# Shaping a minibinder for a STAS domain-containing protein

The target is a STAS domain-containing protein from Streptomycetaceae.

Target sequence: MQPVLRTAHRNGPEGVRVVEVAGDADMDTTAPLRTALHRAVGARPAPVAVVVDCSGLEFCAAAGLNVLLRSREAALAAGVDFRLAAPRRQMRQLLRLTETDRVFTVDRARPTVVPAEHGTTAYAPPRRNGRPHPTAPPAPPVHGGTIAADPVRRH

Starting binder sequence: MKKQYLEIKKVKEDKIEEYLKSAEILKEQLKRYLKKYGIKSVSLNYKIFTIGGDLYLQIIFEIERD

Structure prediction before any mutation:
Amino acid sequence: MQPVLRTAHRNGPEGVRVVEVAGDADMDTTAPLRTALHRAVGARPAPVAVVVDCSGLEFCAAAGLNVLLRSREAALAAGVDFRLAAPRRQMRQLLRLTETDRVFTVDRARPTVVPAEHGTTAYAPPRRNGRPHPTAPPAPPVHGGTIAADPVRRH
Amino acid sequence: MKKQYLEIKKVKEDKIEEYLKSAEILKEQLKRYLKKYGIKSVSLNYKIFTIGGDLYLQIIFEIERD
């Protein structure tokens, strides 16, 4: 069974473009990931930011990280902010162990997504202690058939 | 201080070169992006092995700080 990656573009608040990603990001799935991120970064009018919603990403390999780093570079060159949101434990370990958690801006919460007709109406009330609200809508069903192997230390 | 990232993938023989090129690209990107954060070195090692007739590629990145 070949790994699959699914992407979807959503509107965030005020000029933010959200790219939802789900499944596995590895050598066999880099083309759809690259295409989705290139389209978001190159959108016209230019977004203020591209946020990659990683909450559905069960596994991210070195090849997926390559694409994310390249997409970030392209975004910054175009004056577009680039953020990762809601990475799961496996992806957080990848970022930490490669020290790329120093390179990316990483939000722990899923991004706010708004209806296409309103673009800016998703408002969360301010939190008194600065903790983010879980404001993401229910994720669409994600059917990744393969459980990503945990990177395992061997002698 | 050293950190290691290890990844193991079942592979077909005709794809090994492609995967190793991808890993080498990441090594070079890490060296470039992490230079300003005091990273001393980034190295890549790999092993190819067989279990039960299946071929596997293990890649290991090692990142050393000052």

Every structure and every shift in binding described here comes from prediction, with nothing measured.

## The binder's helix and the strands beside it

Problem: In the starting binder, our first template, Leu34 rests against target Glu99, which loop residue Ile39 only grazes. What does p.Leu34Lys + p.Ile39Gly do?

Solution: Predicted binding is greatly reduced. Lys34 forms a salt bridge with Glu99, but binder Tyr37 stops leaning on target Arg102. One charge pair probably cannot repay the removal of two hydrophobic side chains.

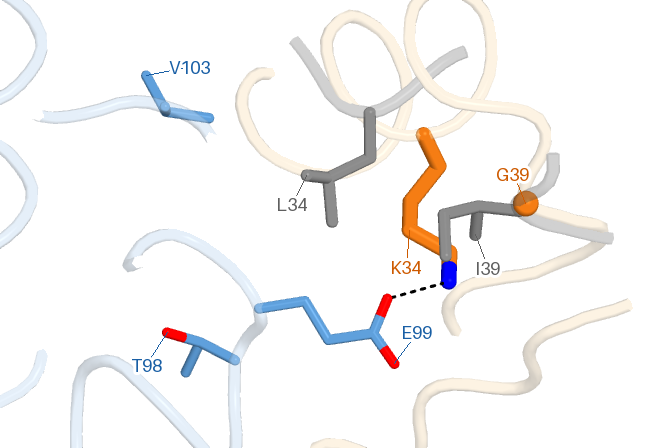
Mutations p.Leu34Lys + p.Ile39Gly near target Glu99, with old side chains gray, new ones orange and target residues blue. Here and below, any dashes link polar atoms that lie close in one sampled model; only those that persist from model to model count as bonds in the text.

Problem: Binder Glu7, on the first strand, touches target Ala61 and hydrogen-bonds to the Ala62 backbone; helical Ser22 meets target Met27 and bonds to Asn66. How does p.Glu7Asp + p.Ser22Ala fare?

Solution: This candidate comes out far behind in the prediction. Asp7 seems too short to reach the backbone, and Ala22, now against target Ala63, has no hydroxyl for Asn66. Either loss could matter.

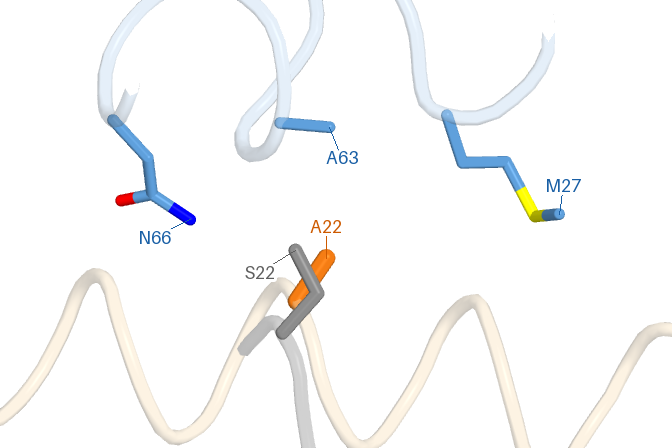
Mutation p.Ser22Ala beside target Met27, Ala63 and Asn66.

Problem: On the binder's helix, Glu18 lies against target Met27, and Arg32 forms a salt bridge with target Glu73. What follows from p.Glu18Met + p.Arg32Leu?

Solution: Predicted binding is reduced. Met18 keeps the Met27 contact while Leu32 finds no lasting partner, which points to the missing salt bridge.

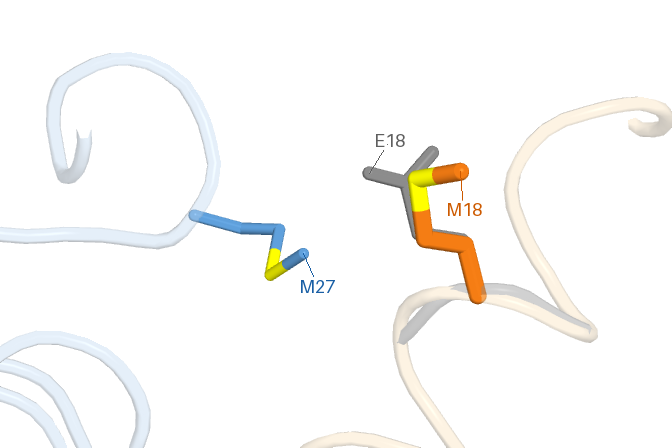
Mutation p.Glu18Met beside target Met27, with the old binder overlaid on the new pose.

Problem: Binder Lys9, on the first strand, pairs with target Asp26 and Asp28, as Arg32 does with target Glu73. Do aromatic rings suit these places in p.Lys9Phe + p.Arg32Trp?

Solution: The prediction puts this candidate far behind. In a shifted pose, Phe9 meets target Ala61 and Trp32 lies against Glu73. These acidic patches apparently prefer positive partners.

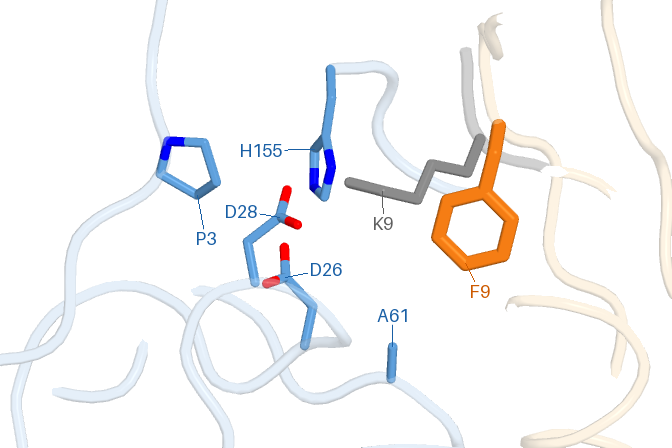
Mutation p.Lys9Phe near target Asp26, Asp28 and Ala61.

Problem: Leu26, midway along the binder's helix, nestles among target Ala62, Leu65 and Asn66. What if it changes along with the partner of target Glu73, in p.Leu26His + p.Arg32Asp?

Solution: Predicted binding is sharply reduced. The binder shifts, His26 moves to target Ala63, and Asp32 loses touch. Histidine may be too polar for leucine's niche, and Glu73 may repel aspartate.

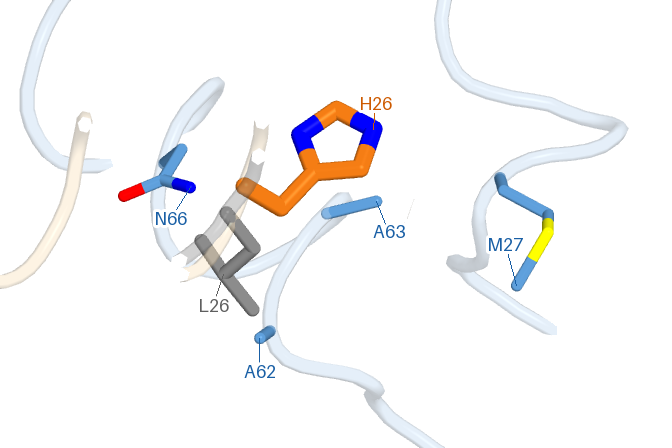
Mutation p.Leu26His near target Ala62, Ala63 and Asn66, with the old binder overlaid on the new pose.

## The target's Leu94–Glu99 and Asp26–Asp28 stretches

Problem: Binder Tyr5, on the first strand, covers target Leu94, Leu97 and Thr98, while Leu34 touches target Glu99. What becomes of p.Tyr5His + p.Leu34Met?

Solution: It falls far behind in the prediction. No reliable bound arrangement emerges, so new contacts cannot be read. Histidine plausibly covers this largely hydrophobic patch less well than tyrosine.

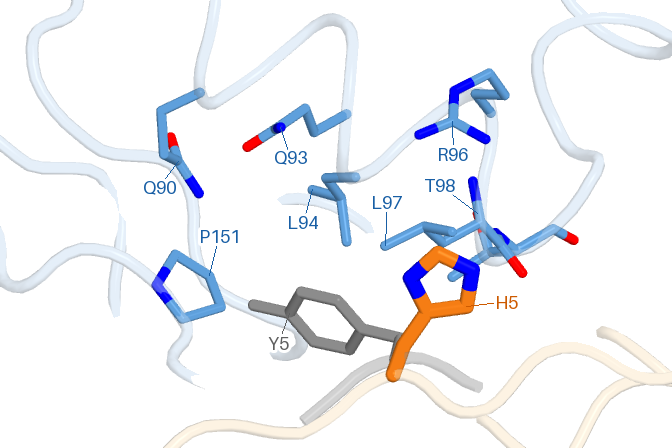
Mutation p.Tyr5His, overlaid on the earlier pose, near target Leu94, Leu97 and Thr98.

Problem: Binder Arg65, on the third strand, pairs with target Glu99 but sits near the target's positive Arg102; Leu26 fills its niche by target Leu65. How does p.Leu26Asn + p.Arg65Glu compare?

Solution: Predicted binding is much reduced, and the binder cannot be placed with confidence. Any relief near Arg102 is presumably outweighed by lost hydrophobic contact, repulsion from Glu99, or both.

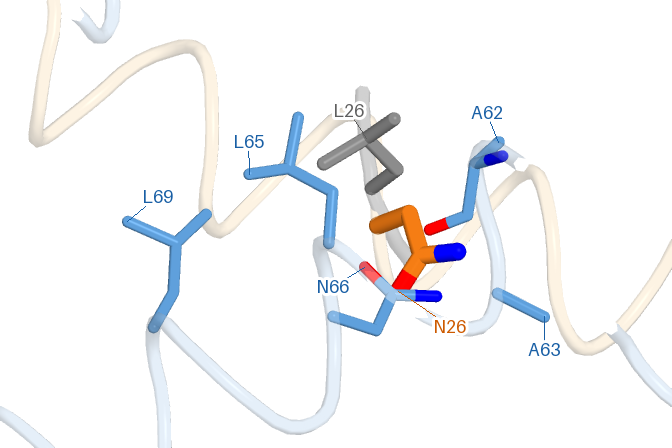
Mutation p.Leu26Asn, overlaid on the earlier pose, near target Ala62, Leu65 and Asn66.

Problem: On the binder's helix, Lys15 has no lasting partner, while Ser22 contacts target Met27 and Asn66. What does p.Lys15Arg + p.Ser22Asn bring?

Solution: Predicted binding is improved, and both mutations enter the template. Arg15 forms a salt bridge with target Asp28, which gives up its hydrogen bond to binder Tyr19. Asn22 retains serine's contacts and also reaches target Ala63. Longer reach with similar chemistry may help at either position.

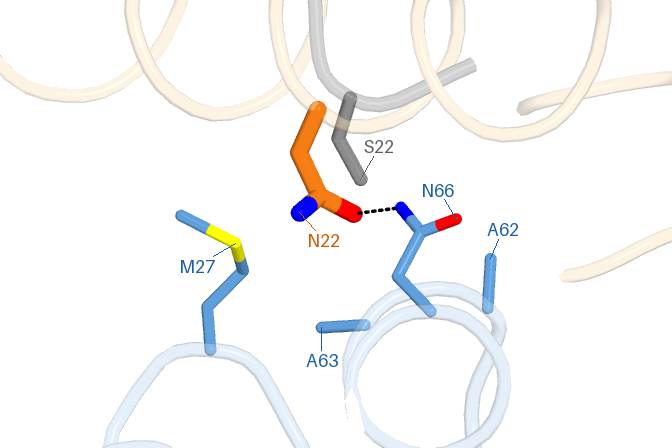
Mutation p.Ser22Asn among target Met27, Ala63 and Asn66.

## The binder's strands and the end of its helix

Problem: Binder Glu7 and loop residue Tyr37 hydrogen-bond to the target backbone at Ala62 and Arg102, respectively. Where does p.Glu7Tyr + p.Tyr37Phe land?

Solution: It lands far behind the new template in the prediction, without a trustworthy pose. Removing glutamate's carboxylate and tyrosine's hydroxyl probably costs both backbone bonds.

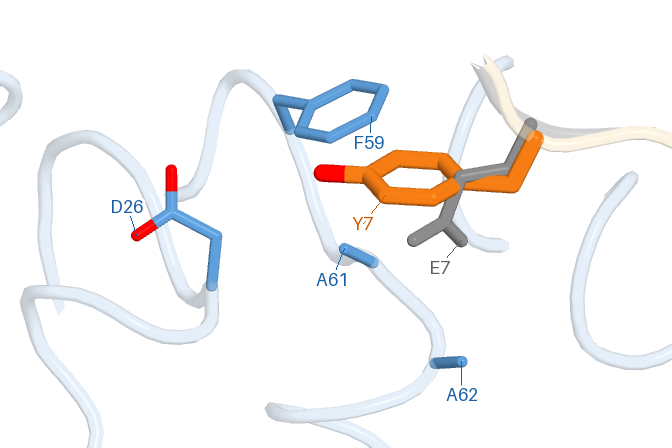
Mutation p.Glu7Tyr, overlaid on the earlier pose, near target Ala61 and Ala62.

Problem: Binder Gln4, on the first strand, just brushes target Leu97, and Leu34 adjoins target Glu99. What do larger rings do in p.Gln4Phe + p.Leu34Tyr?

Solution: Predicted binding is strongly reduced. Tyr34 might crowd its neighbours, but with no dependable pose the cause stays open.

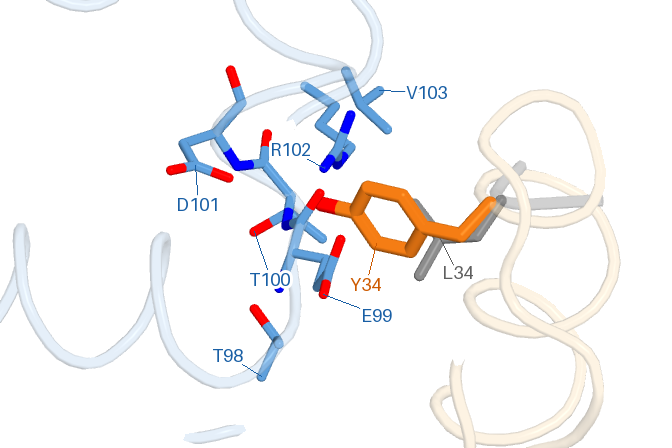
Mutation p.Leu34Tyr, overlaid on the earlier pose, near target Glu99, Arg102 and Val103.

Problem: Binder Ile63, on the third strand, touches target Thr98, while Glu7 holds the backbone of target Ala62. What about p.Glu7Asn + p.Ile63Arg?

Solution: The candidate comes out far behind in the prediction. It docks differently, with Asn7 against target Phe59 and Ala61, and Arg63 engaging target Arg96, Leu97 and Glu99. These new contacts apparently cannot replace the original fit.

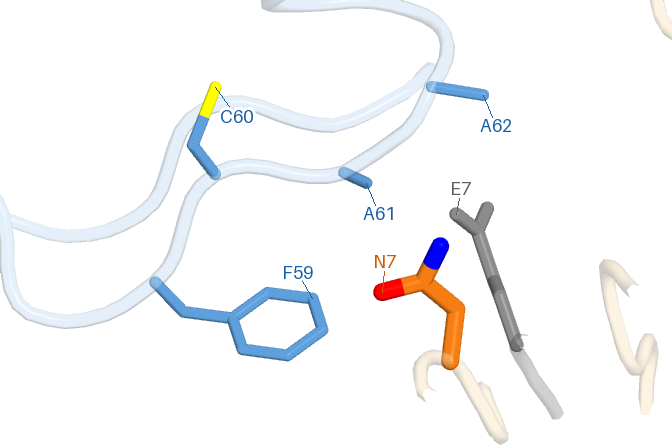
Mutation p.Glu7Asn near target Phe59, Ala61 and Ala62.

Problem: Binder Tyr5 covers the patch around target Leu97, and Glu7 bonds to target Ala62. Is keeping a ring and an acid enough, as in p.Tyr5His + p.Glu7Asp?

Solution: Predicted binding is greatly reduced. Both smaller side chains merely skim the target, the pose shifts, and binder Asn22 loses its side-chain bond to target Asn66. Reach seems to matter along this strand.

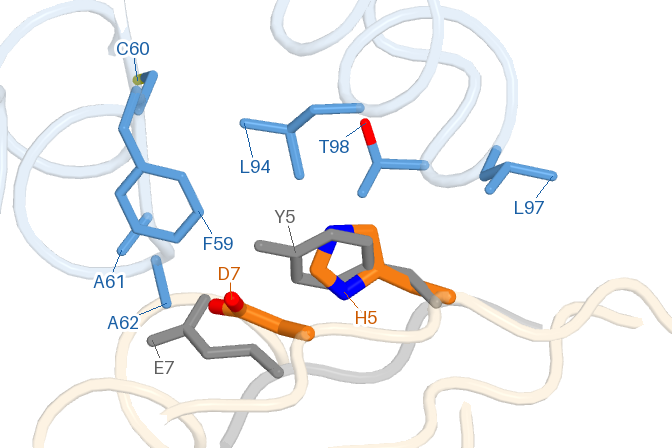
Mutations p.Tyr5His + p.Glu7Asp near target Ala61, Ala62, Leu94 and Leu97.

Problem: On the binder's helix, Gln29 bonds to target Asn66, and Tyr33 bonds to target Glu73 and touches Val103. Both lean on target Leu69. What happens with p.Gln29Asn + p.Tyr33Asn?

Solution: This candidate comes out ahead in the prediction and becomes the template. The asparagines let go of Leu69 but keep the other contacts, and binder Tyr37 now reaches target Val103. Smaller side chains may let the loop settle, though the contacts explain the gain only partly.

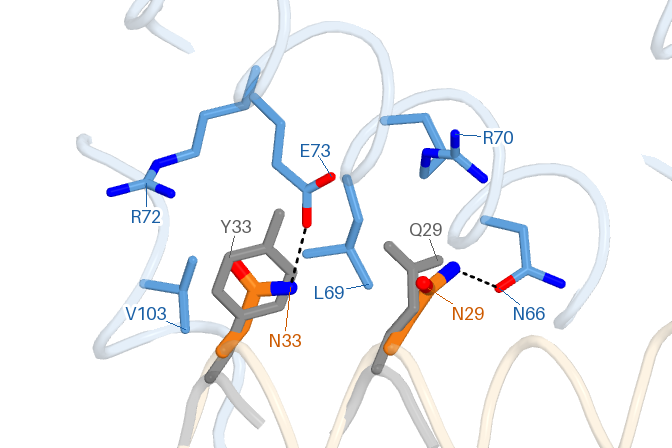
Mutations p.Gln29Asn + p.Tyr33Asn near target Asn66, Leu69, Glu73 and Val103.

## The rim near target Arg70 and Arg96

Problem: Binder Lys3, on the first strand, bonds to the backbone of target Arg96, touches Leu97 and pairs with Glu99; helical Ile25 grazes target Asn66. How does p.Lys3Thr + p.Ile25Asp do?

Solution: Predicted binding is about unchanged, so the template stays. Thr3 bonds to the Leu97 backbone, and Asp25 engages target Asn66 and Arg70, but binder Asn22 loses its hydrogen bonds to target Ala63 and Asn66. Gains and losses seem to cancel.

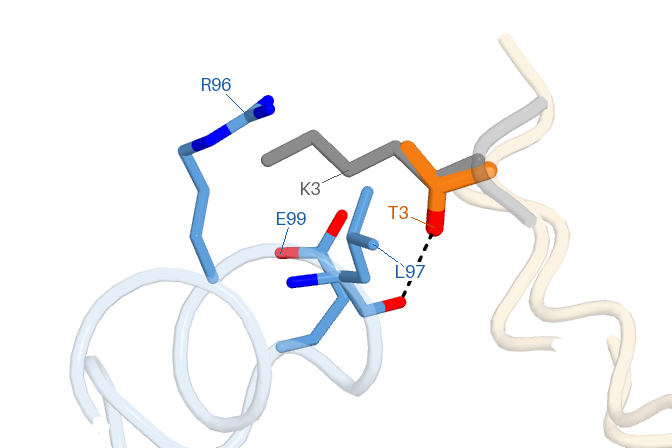
Mutation p.Lys3Thr near target Arg96, Leu97 and Glu99.

Problem: Binder Ile60, on the third strand, makes no lasting target contact. What if it changes with the lightly engaged Ile25, in p.Ile25Asp + p.Ile60Thr?

Solution: The prediction has it roughly level with the template. Asp25 again engages target Asn66 and Arg70, and binder Lys9 regains target Asp28, but hydrogen bonds lost from binder Asn22 may offset this.

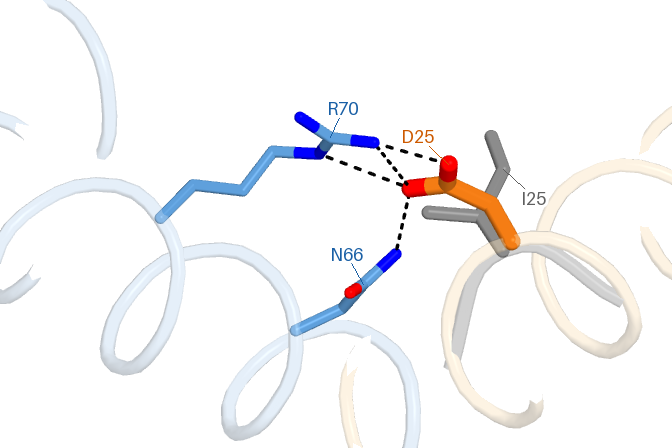
Mutation p.Ile25Asp near target Asn66 and Arg70, with the old binder overlaid on the new pose.

Problem: Binder Ile51, on the second strand, also lacks a target partner. Does p.Ile25Asp + p.Ile51Lys behave differently?

Solution: Predicted binding is essentially unchanged. Here Asp25 only skims target Asn66 and Arg70, Lys51 stays uninvolved, and binder Asn22 and Leu26 lose hydrogen bonds. The contacts do not explain why this costs so little.

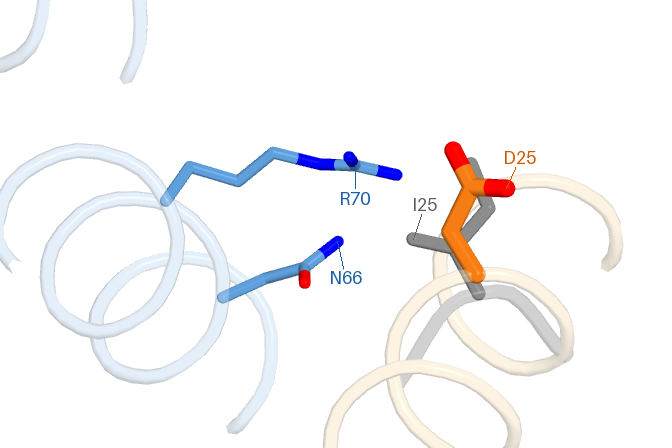
Mutation p.Ile25Asp beside target Asn66 and Arg70.

Problem: Binder Tyr37 bonds to the backbone of target Arg102 and rests against it and Val103, while Lys3 holds target Arg96, Leu97 and Glu99. What results from p.Lys3Thr + p.Tyr37Leu?

Solution: The candidate comes out behind in the prediction. In a different pose, Leu37 keeps only Val103, and Thr3 brushes target Ile147 and Ala149. Since Thr3 is tolerated alongside Asp25, losing tyrosine is the likelier cause.

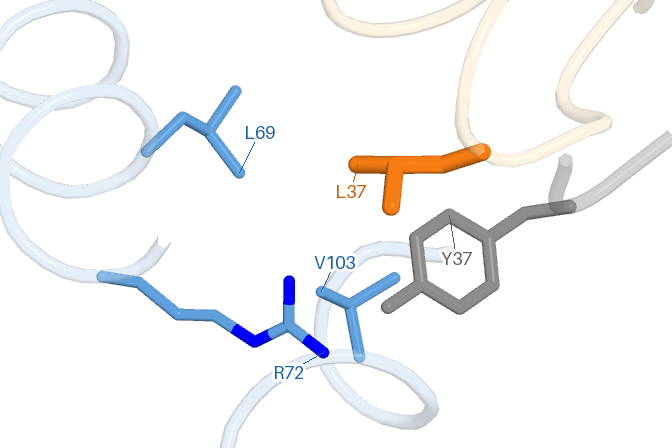
Mutation p.Tyr37Leu near target Leu69, Arg72 and Val103, with the old binder overlaid on the new pose.

Problem: Binder Lys21 has no stable target contact and lies one helical turn from Ile25, which grazes target Asn66. What do paired acids do in p.Lys21Asp + p.Ile25Asp?

Solution: Predicted binding stays much the same, and the template is kept. The pose shifts and Asp21 finds no partner. Asp25 engages target Asn66 and Arg70 while binder Asn22 loses its hydrogen bonds, probably an even trade.

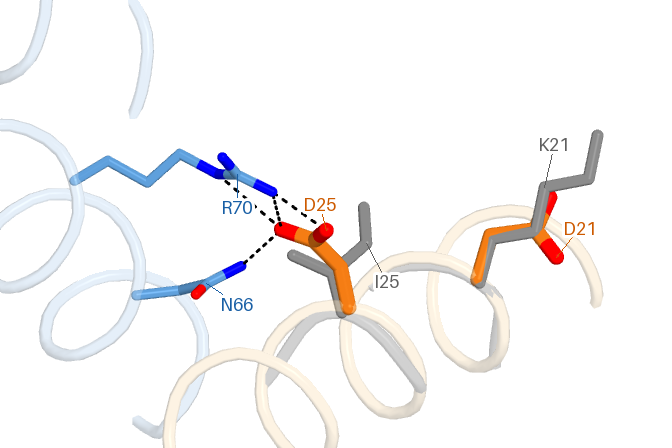
Mutations p.Lys21Asp + p.Ile25Asp with target Asn66 and Arg70, the old binder overlaid on the new pose.

Problem: Binder Lys3 pairs with target Glu99, and Gln4 lightly touches target Leu97. What is the effect of p.Lys3Glu + p.Gln4Asn?

Solution: Predicted binding is greatly reduced, and no convincing pose emerges. Neutral threonine can be tolerated at position 3, so repulsion between Glu3 and target Glu99 is a plausible cause, though Asn4 may contribute.

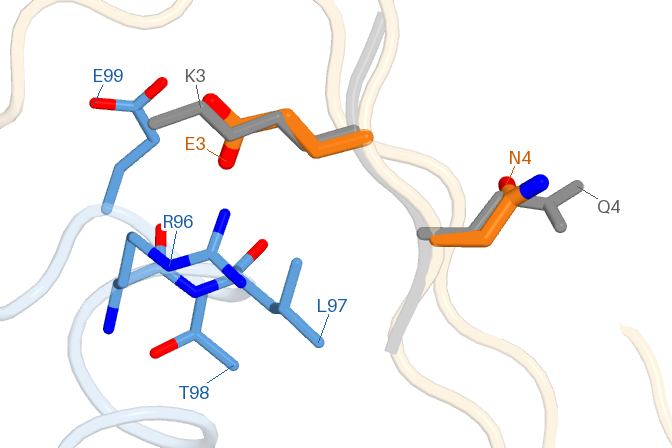
Mutations p.Lys3Glu + p.Gln4Asn, overlaid on the earlier pose, near target Arg96, Leu97 and Glu99.

## The whole interface

The best design carries p.Lys15Arg + p.Ser22Asn + p.Gln29Asn + p.Tyr33Asn. Its predicted binding is improved over the start, and its interface is modelled with confidence.

Final sequence: MKKQYLEIKKVKEDRIEEYLKNAEILKENLKRNLKKYGIKSVSLNYKIFTIGGDLYLQIIFEIERD

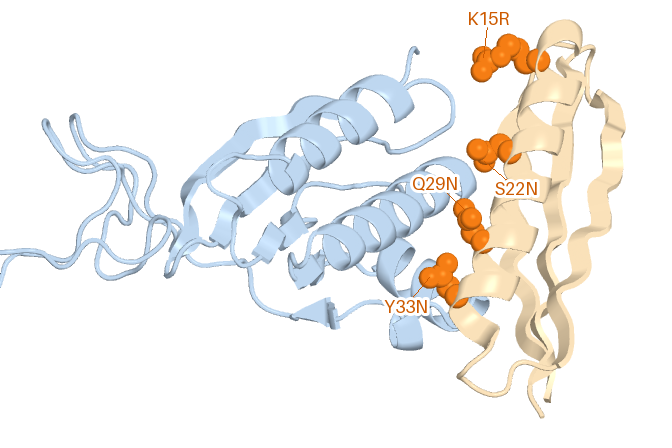
The final complex, with the target pale blue, the binder pale orange and side chains that differ from the start as orange spheres.

Every candidate carries two mutations, so preferences at single positions are inferences. The predictions favor a large ring at binder position 5 over target Leu94, Leu97 and Thr98, with aliphatic side chains at binder positions 26, 34 and 63. They also favor hydrogen bonds to the target backbone from a full-length glutamate at 7 and a tyrosine at 37.

Around these, they favor positive side chains facing the target's acids: Lys9 at Asp26, Arg15 at Asp28, Arg32 at Glu73, and Lys3 and Arg65 at Glu99. Compact amides at binder positions 22, 29 and 33 suit target Asn66 and Glu73. Binder positions 21, 25, 51 and 60 accept the mutations tried without a clear predicted gain.

The predictions argue against placing acids opposite target Glu73 or Glu99, shortening binder residues 5 and 7, making position 26 polar, or replacing Leu34. A new salt bridge is expected to offer little when it comes at the price of existing contacts.